Interviewer: The target is a flowering-plant protein containing a clustered mitochondria protein N-terminal domain: MAPKSGKGKTNKAKAEKKKKEEKAVAPSLVDIIVVTPFDSQVVLKGISTDKILDVRKLLAVKVETCHFTNYSLSHEVKGQRLNDRVEVVTLKPCLLRMVEGR

The starting binder is a nanobody: QVQLQESGGGLVQAGGSLRLSCAASGNISNAYMVGWYRQAPGKERELVAGILNDGTTFYADSVKGRFTISRDNAKNTVYLQMNSLKPEDTAVYYCAVSLQDYYNRYYYKLYWGQGTQVTVSS

A model of the two together, with the target as the first chain:
């Protein structure tokens, strides 16, 4: 695709279709901190588009946490349970606690 | 491995101030997180304030603007300055520190102090 450079008229039709596309923003790395019931923290490397559901998937594959299957995640600062749809970037900091049961 | 000892608790009138200190027996300059938790009678332990290794500080909503967490790496000590104290701040306050496991870089052990009582009278 030729760059815009003060305007060749012949690129107008293609340039107009591309004007409606927003630039994609690459996901950034985020630290996701999970406190386990056993006085430990696991720091997961996630991305800015991750949700709580993605955190559960990461916990399911790590040897330190894969045996937890009946738990909820709560935000440590607010002390409130988080549903799976919550985006990790809205949590400042992304500091979570595994709460067994519910 | 690391032992934490809180001090500075006590009885104070509402509106007063206290400064809590947490002295560590080992080097905590590399801690991923240092923080303060509290537990009131009949309630679960809750986060009060913390500092991450990148310097980010954070506070429970109930204490924002009144409490300030800080650390002094040269003294290997964590502080909590508590101003404008209210009766609902009455609790045992615990220092907490997470230190990286040498063999698993994503794994941290949480170490807790023994707690110091803060009582705020109305």
């Amino acid at each position: 695709m030729a760059p815009k450079s003060g305007k060749g008229k012949t690129n107008k039709a293609k340039a107009e279709k591309k004007k409606k596309e927003e630039k994609a923003v690459a996901p950034s790395l985020v630290d996701i901190i999970v406190v386990t019931p056993f006085d430990s923290q696991v720091v997961l490397k996630g991305i800015s588009t991750d949700k709580i559901l993605d955190v559960r998937k990461l916990l399911a594959v790590k040897v330190e946490t894969c045996h937890f299957t009946n738990y909820s995640l709560s935000h440590e600062v607010k002390g409130q349970r988080l549903n799976d749809r919550v985006e990790v970037v809205t949590l400042k900091p992304c500091l979570l606690r595994m709460v067994e049961g519910r | 491995q690391v032992q934490l000892q809180e001090s500075g608790g006590g009885l104070v009138q509402a509106g007063g101030s206290l400064r809590l200190s947490c002295a560590a027996s080992g080097n905590i300059s590399n801690a991923y997180m240092v923080g303060w938790y509290r537990q009131a009678p009949g309630k679960e332990r809750e986060l009060v304030a913390g500092i991450l290794n990148d310097g980010t500080t954070f506070y429970a909503d109930s204490v924002k603007g009144r409490f300030t967490i800080s650390r002094d790496n040269a003294k290997n000590t964590v502080y909590l300055q508590m101003n404008s104290l209210k009766p609902e701040d009455t609790a045992v306050y615990y220092c907490a520190v997470s230190l990286q496991d040498y063999y698993n870089r994503y794994y941290y052990k949480l170490y807790w102090g023994q707690g110091t009582q803060v009582t705020v009278s109305s």

Where do they meet?

Designer: With each chain numbered sequentially, the binder's CDR3 loop pairs with the target's backbone from Asp39 to Val43. CDR1, CDR2 and the framework cover target residues including Ile33, Glu76, Val77 and Leu95. All structures and changes in binding here are computed, not measured.

Interviewer: We begin with leucine in place of Tyr106, a CDR3 residue that backbone-bonds to target Val43 and rests against Lys45. Is predicted binding better, worse or the same?

Designer: About the same, so the starting design remains our baseline. Leucine only grazes target Gln41, Val42, Val43 and Lys62, suggesting the tyrosine's contacts add little.

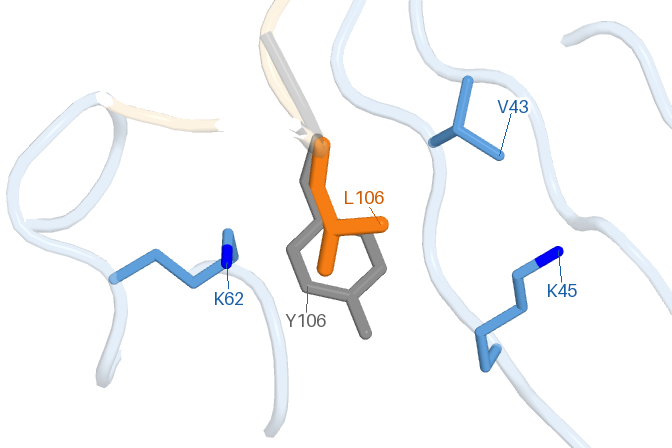
Leucine (orange) in place of Tyr106 (gray), with target Val43, Lys45 and Lys62 (blue). Dashes in these pictures mark polar contacts in a single prediction; some don't hold up in repeat predictions, and the text doesn't count them.

Interviewer: Neighboring Tyr107 lies against target Ser40 and Glu64. With leucine in its place, is the nanobody predicted to bind less well?

Designer: No, better, and this becomes the baseline. Leucine just brushes those residues, Gln41 and Val42, and nearby packing loosens, so the contacts don't explain the gain.

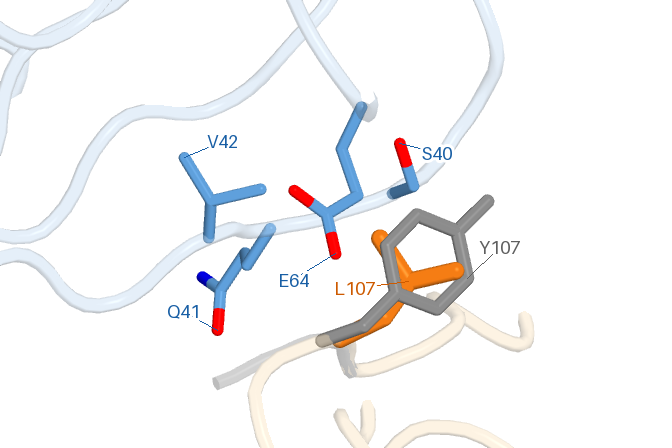
Leucine in place of Tyr107, with target Ser40, Gln41, Val42 and Glu64.

Interviewer: In CDR1, Tyr32 hydrogen-bonds to target Asp31 and covers Ile33 and Val43. Does histidine in its place impair predicted binding?

Designer: Yes, severely. No reliable binding arrangement emerges; histidine may be too polar for that hydrophobic pair.

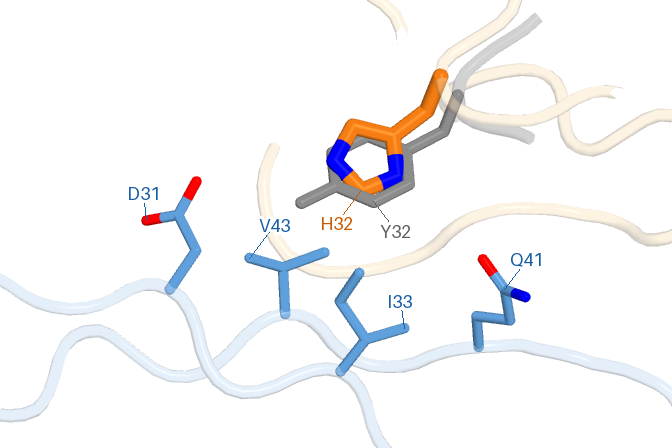
Histidine in place of Tyr32, with target Asp31, Ile33 and Val43.

Interviewer: CDR3's Leu110 touches target Asp39 and Gln41, backbone-bonding to the former. How does histidine there compare with the baseline?

Designer: Far worse, by prediction. It keeps those contacts, adds target Val35 and Ser40, and hydrogen-bonds to Gln41. Burying a polar ring may cost more than that repays.

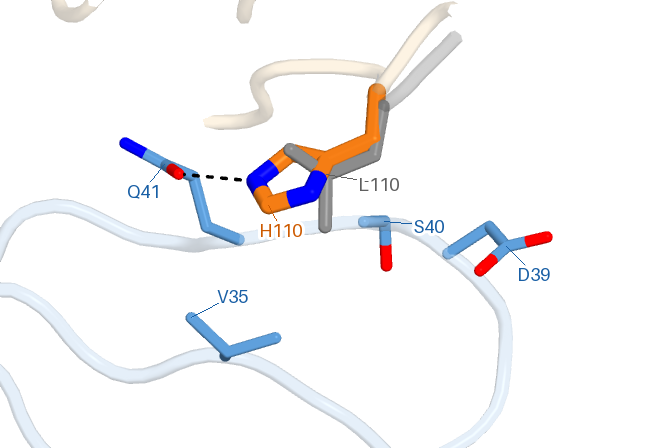
Histidine in place of Leu110, with target Val35, Asp39, Ser40 and Gln41.

Interviewer: CDR2's Leu52 sits against target Ile33 and Pro93. Does a valine variant bind less well?

Designer: Yes, it's predicted to bind far less well. Valine makes no lasting target contact, probably because it is too short.

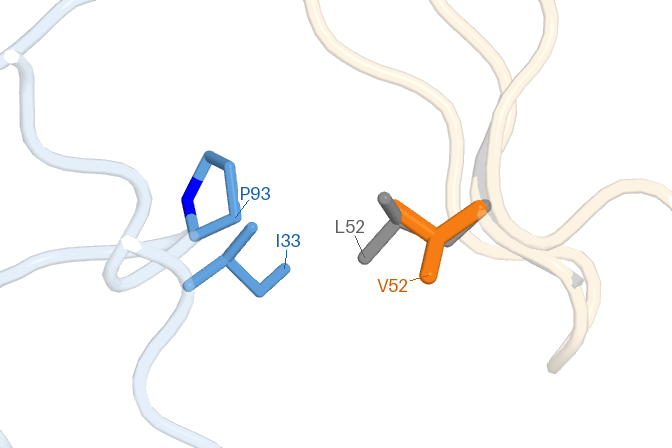
Valine in place of Leu52, with target Ile33 and Pro93.

Interviewer: Is modelled binding impaired by isoleucine in place of Phe58, the CDR2 residue nestled against target Val77, Pro93 and Leu95?

Designer: Yes, greatly, and the binder's placement becomes uncertain. This patch seems to need the flat ring's shape as well as its hydrophobicity.

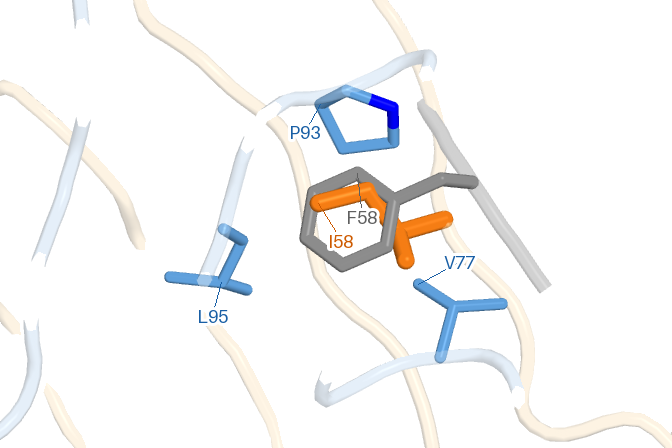
Isoleucine in place of Phe58, with target Val77, Pro93 and Leu95.

Interviewer: This round puts lysine in place of Tyr32, against target Asp31, Ile33 and Val43. Better, worse or the same?

Designer: Predicted to be worse, although lysine forms a salt bridge with Asp31 and still touches the other two. Its charge may be costly beside a hydrophobic surface.

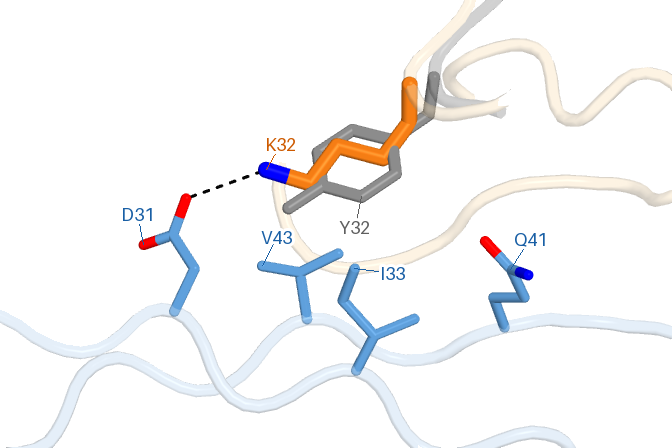
Lysine in place of Tyr32, with target Asp31, Ile33 and Val43.

Interviewer: In the current baseline, Tyr106 only skims target Gln41, Val42 and Val43. Is a phenylalanine variant expected to bind less well?

Designer: No, about as well, so tyrosine stays. Phenylalanine skims the same residues plus Glu64, and the hydroxyl appears dispensable.

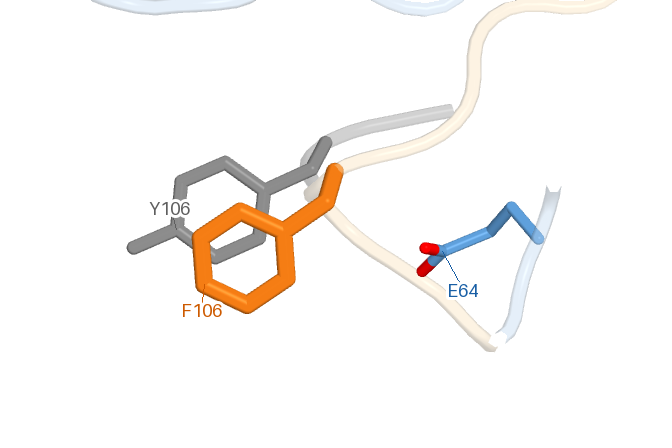
Phenylalanine in place of Tyr106, with target Glu64.

Interviewer: Take tyrosine in place of Phe58, which rests on target Val77, Pro93 and Leu95. Does that swap impair predicted binding?

Designer: Yes, heavily. The ring touches the same three residues, so the added hydroxyl may be poorly accommodated on this nonpolar patch.

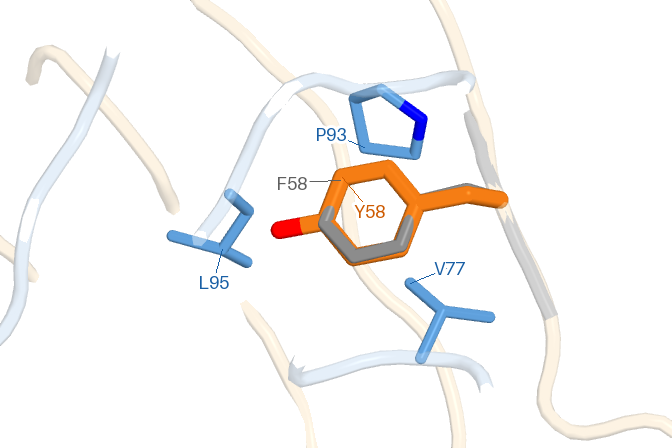
Tyrosine in place of Phe58, with target Val77, Pro93 and Leu95.

Interviewer: The next round puts leucine in place of Tyr32, which bonds to target Asp31 and covers Ile33 and Val43. Is predicted binding better, worse or the same?

Designer: Better, so the baseline now carries both Leu32 and Leu107. Leucine gives up the hydrogen bond but fits against target Ile33, Gln41 and Val43. Nonpolar fit apparently matters more here than bonding to Asp31.

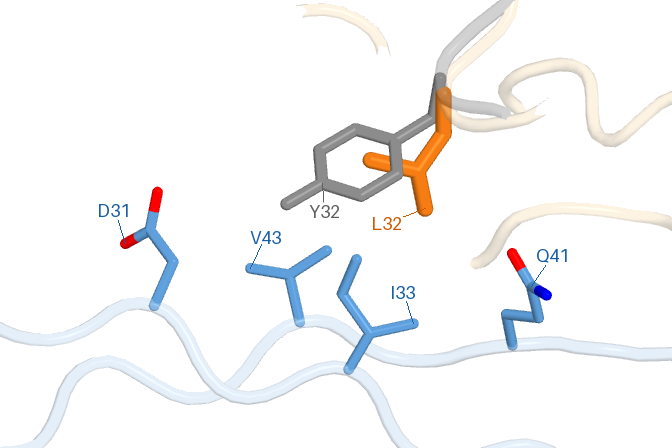
Leucine in place of Tyr32, with target Asp31, Ile33, Gln41 and Val43.

Interviewer: With glutamine in place of Leu32, which meets target Ile33, Gln41 and Val43, does the nanobody bind less well?

Designer: Yes, less well in the prediction. Glutamine keeps Ile33 and Val43 but loses Gln41, and its amide probably suits the hydrophobic pair poorly.

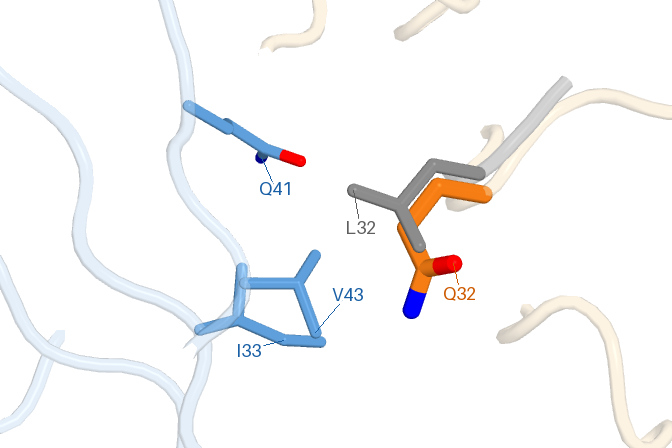
Glutamine in place of Leu32, with target Ile33, Gln41 and Val43.

Interviewer: Is computed binding impaired by phenylalanine in place of Leu52, which now leans on target Ile33 alone?

Designer: Yes, badly, with no dependable structure to inspect. If valine is too short, phenylalanine may be too bulky.

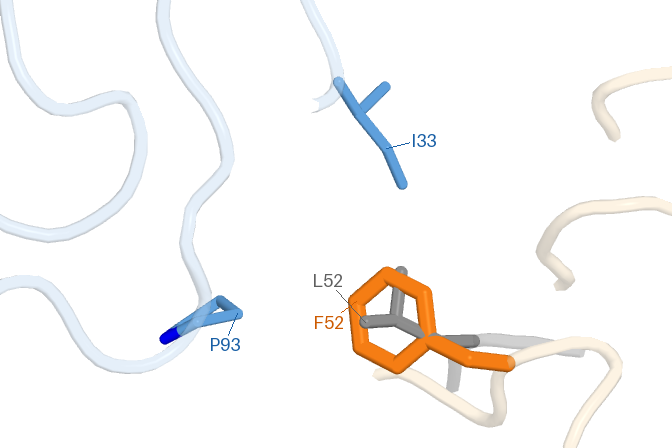
Phenylalanine in place of Leu52, with target Ile33 and Pro93.

Interviewer: CDR3's Ser98 hydrogen-bonds to target Gln41. Is phenylalanine there better, worse or the same?

Designer: Predicted to be far worse, and the complex is uncertain. The ring cannot make serine's bond and likely crowds the site.

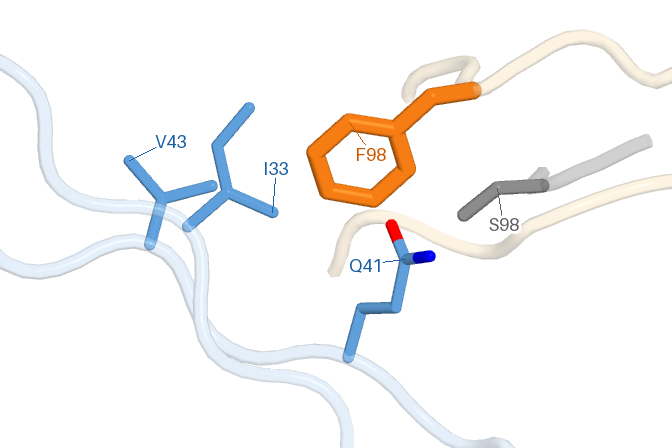
Phenylalanine in place of Ser98, with target Ile33, Gln41 and Val43.

Interviewer: CDR3's Tyr108 backbone-bonds to target Gln41 and lies across it and Val43. Is a valine variant expected to bind less well?

Designer: Yes, far less well. It holds Gln41 but loses Val43, while binder residues Leu32, Tyr37 and Leu52 also lose packing. The ring may help seat the wider interface.

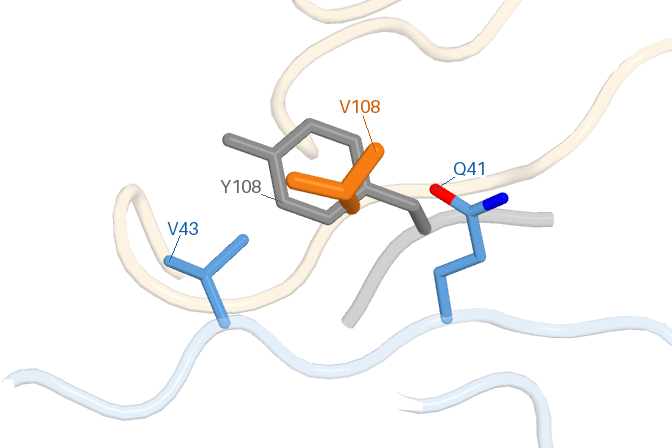
Valine in place of Tyr108, with target Gln41 and Val43.

Interviewer: Does serine in place of Tyr108, over those same target residues, impair predicted binding?

Designer: Yes. The backbone bond survives, but the packing on both goes, again pointing to the ring. Size alone doesn't explain why serine suffers less than valine.

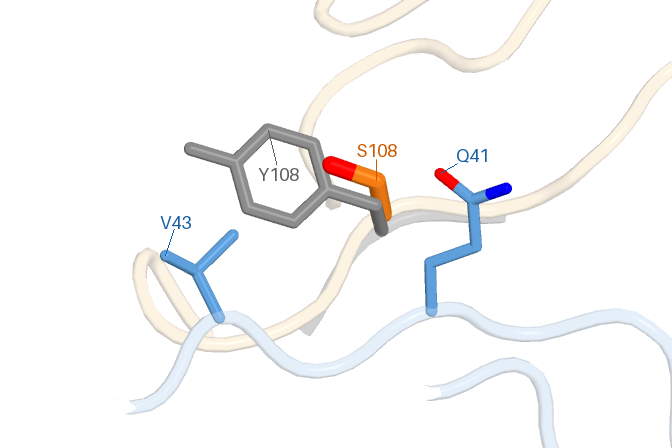
Serine in place of Tyr108, with target Gln41 and Val43.

Interviewer: How does isoleucine fare in place of Ser98, the hydrogen-bond partner of target Gln41?

Designer: Far worse in predicted binding, without a trustworthy placement. Like phenylalanine, it adds bulk and removes the hydroxyl; either could be responsible.

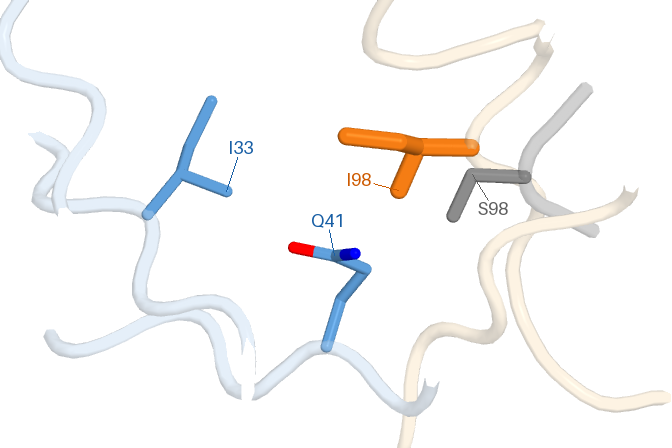
Isoleucine in place of Ser98, with target Ile33 and Gln41.

Interviewer: With valine in place of Leu110, against target Asp39 and Gln41, is modelled binding weaker?

Designer: No, about equal, and leucine stays. Valine retains those contacts and the backbone bond while adding target Ser40, so a smaller nonpolar group seems sufficient.

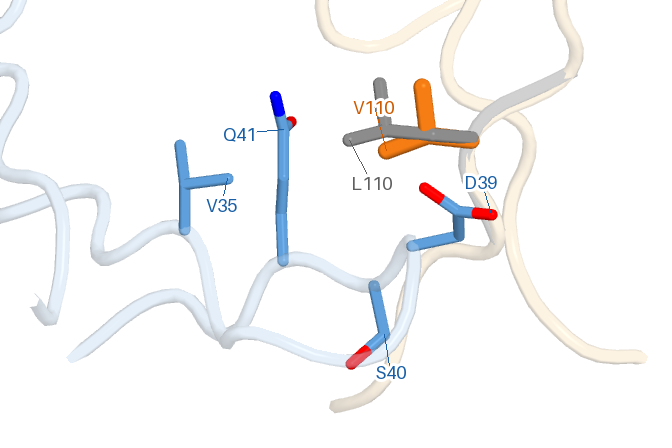
Valine in place of Leu110, with target Val35, Asp39, Ser40 and Gln41.

Interviewer: CDR2's Asp54 has no consistent contact with the target. Does serine in its place impair predicted binding?

Designer: No, it's preserved, and the baseline stands. Serine makes no stable contact either, which probably explains it.

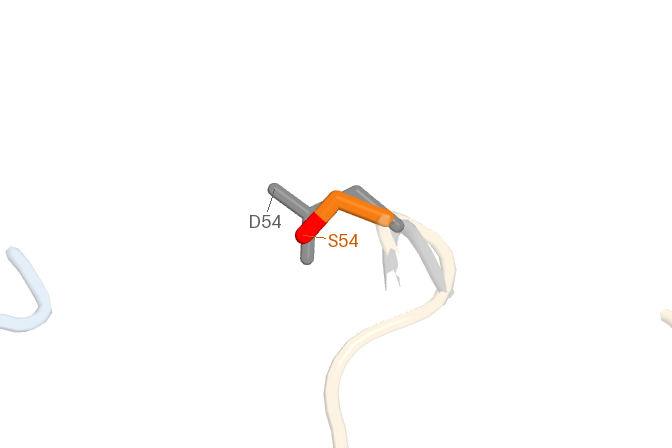
Serine in place of Asp54, with no target residue close enough to show.

Interviewer: And phenylalanine in place of Leu110, beside target Asp39 and Gln41: better, worse or the same?

Designer: About the same by prediction, so leucine remains. The ring keeps those contacts and the backbone bond and reaches target Val35. This position appears tolerant of size among nonpolar residues.

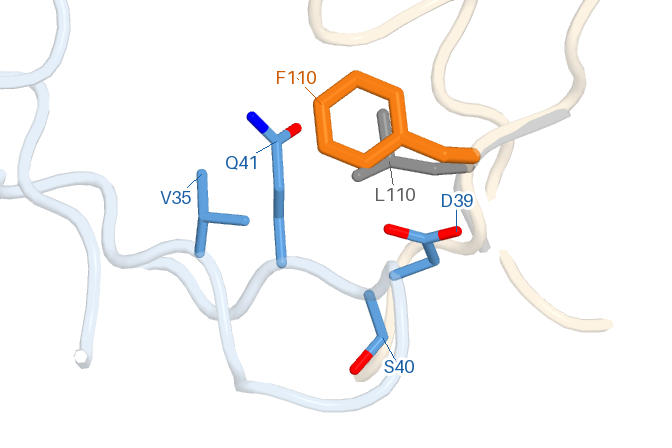
Phenylalanine in place of Leu110, with target Val35, Asp39, Ser40 and Gln41.

Interviewer: Which design comes out best?

Designer: The one with leucine in place of both Tyr32 and Tyr107, predicted to bind far better than the start, with a confidently modelled interface: QVQLQESGGGLVQAGGSLRLSCAASGNISNALMVGWYRQAPGKERELVAGILNDGTTFYADSVKGRFTISRDNAKNTVYLQMNSLKPEDTAVYYCAVSLQDYYNRYLYKLYWGQGTQVTVSS

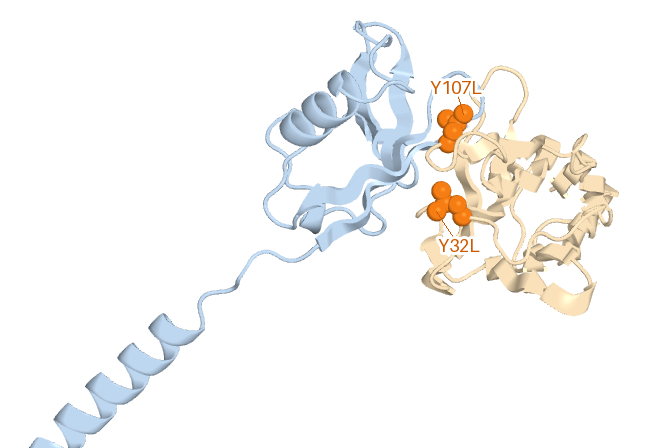
The final complex, with the target pale blue, the binder pale orange, and Leu32 and Leu107 as orange spheres.

Interviewer: What does this target want from a binder?

Designer: The predictions favor closely fitted nonpolar side chains: Leu32 and Leu52 around target Ile33, Phe58 against target Val77, Pro93 and Leu95, and leucine over tyrosine at binder position 107. In CDR3 they favor small Ser98 bonding to target Gln41, Tyr108's ring across target Gln41 and Val43, and a nonpolar residue at 110, with 108 and 110 pairing to the target's backbone. The model also bonds binder Tyr37, Asp61 and Asn104 to target Glu76, Lys78 and Glu64 respectively, though no swap tests them.

On the binder, the predictions argue against histidine, lysine or glutamine at 32, histidine at 110, resizing Leu52, altering Phe58's ring, putting bulky hydrophobic residues at 98, or shrinking Tyr108.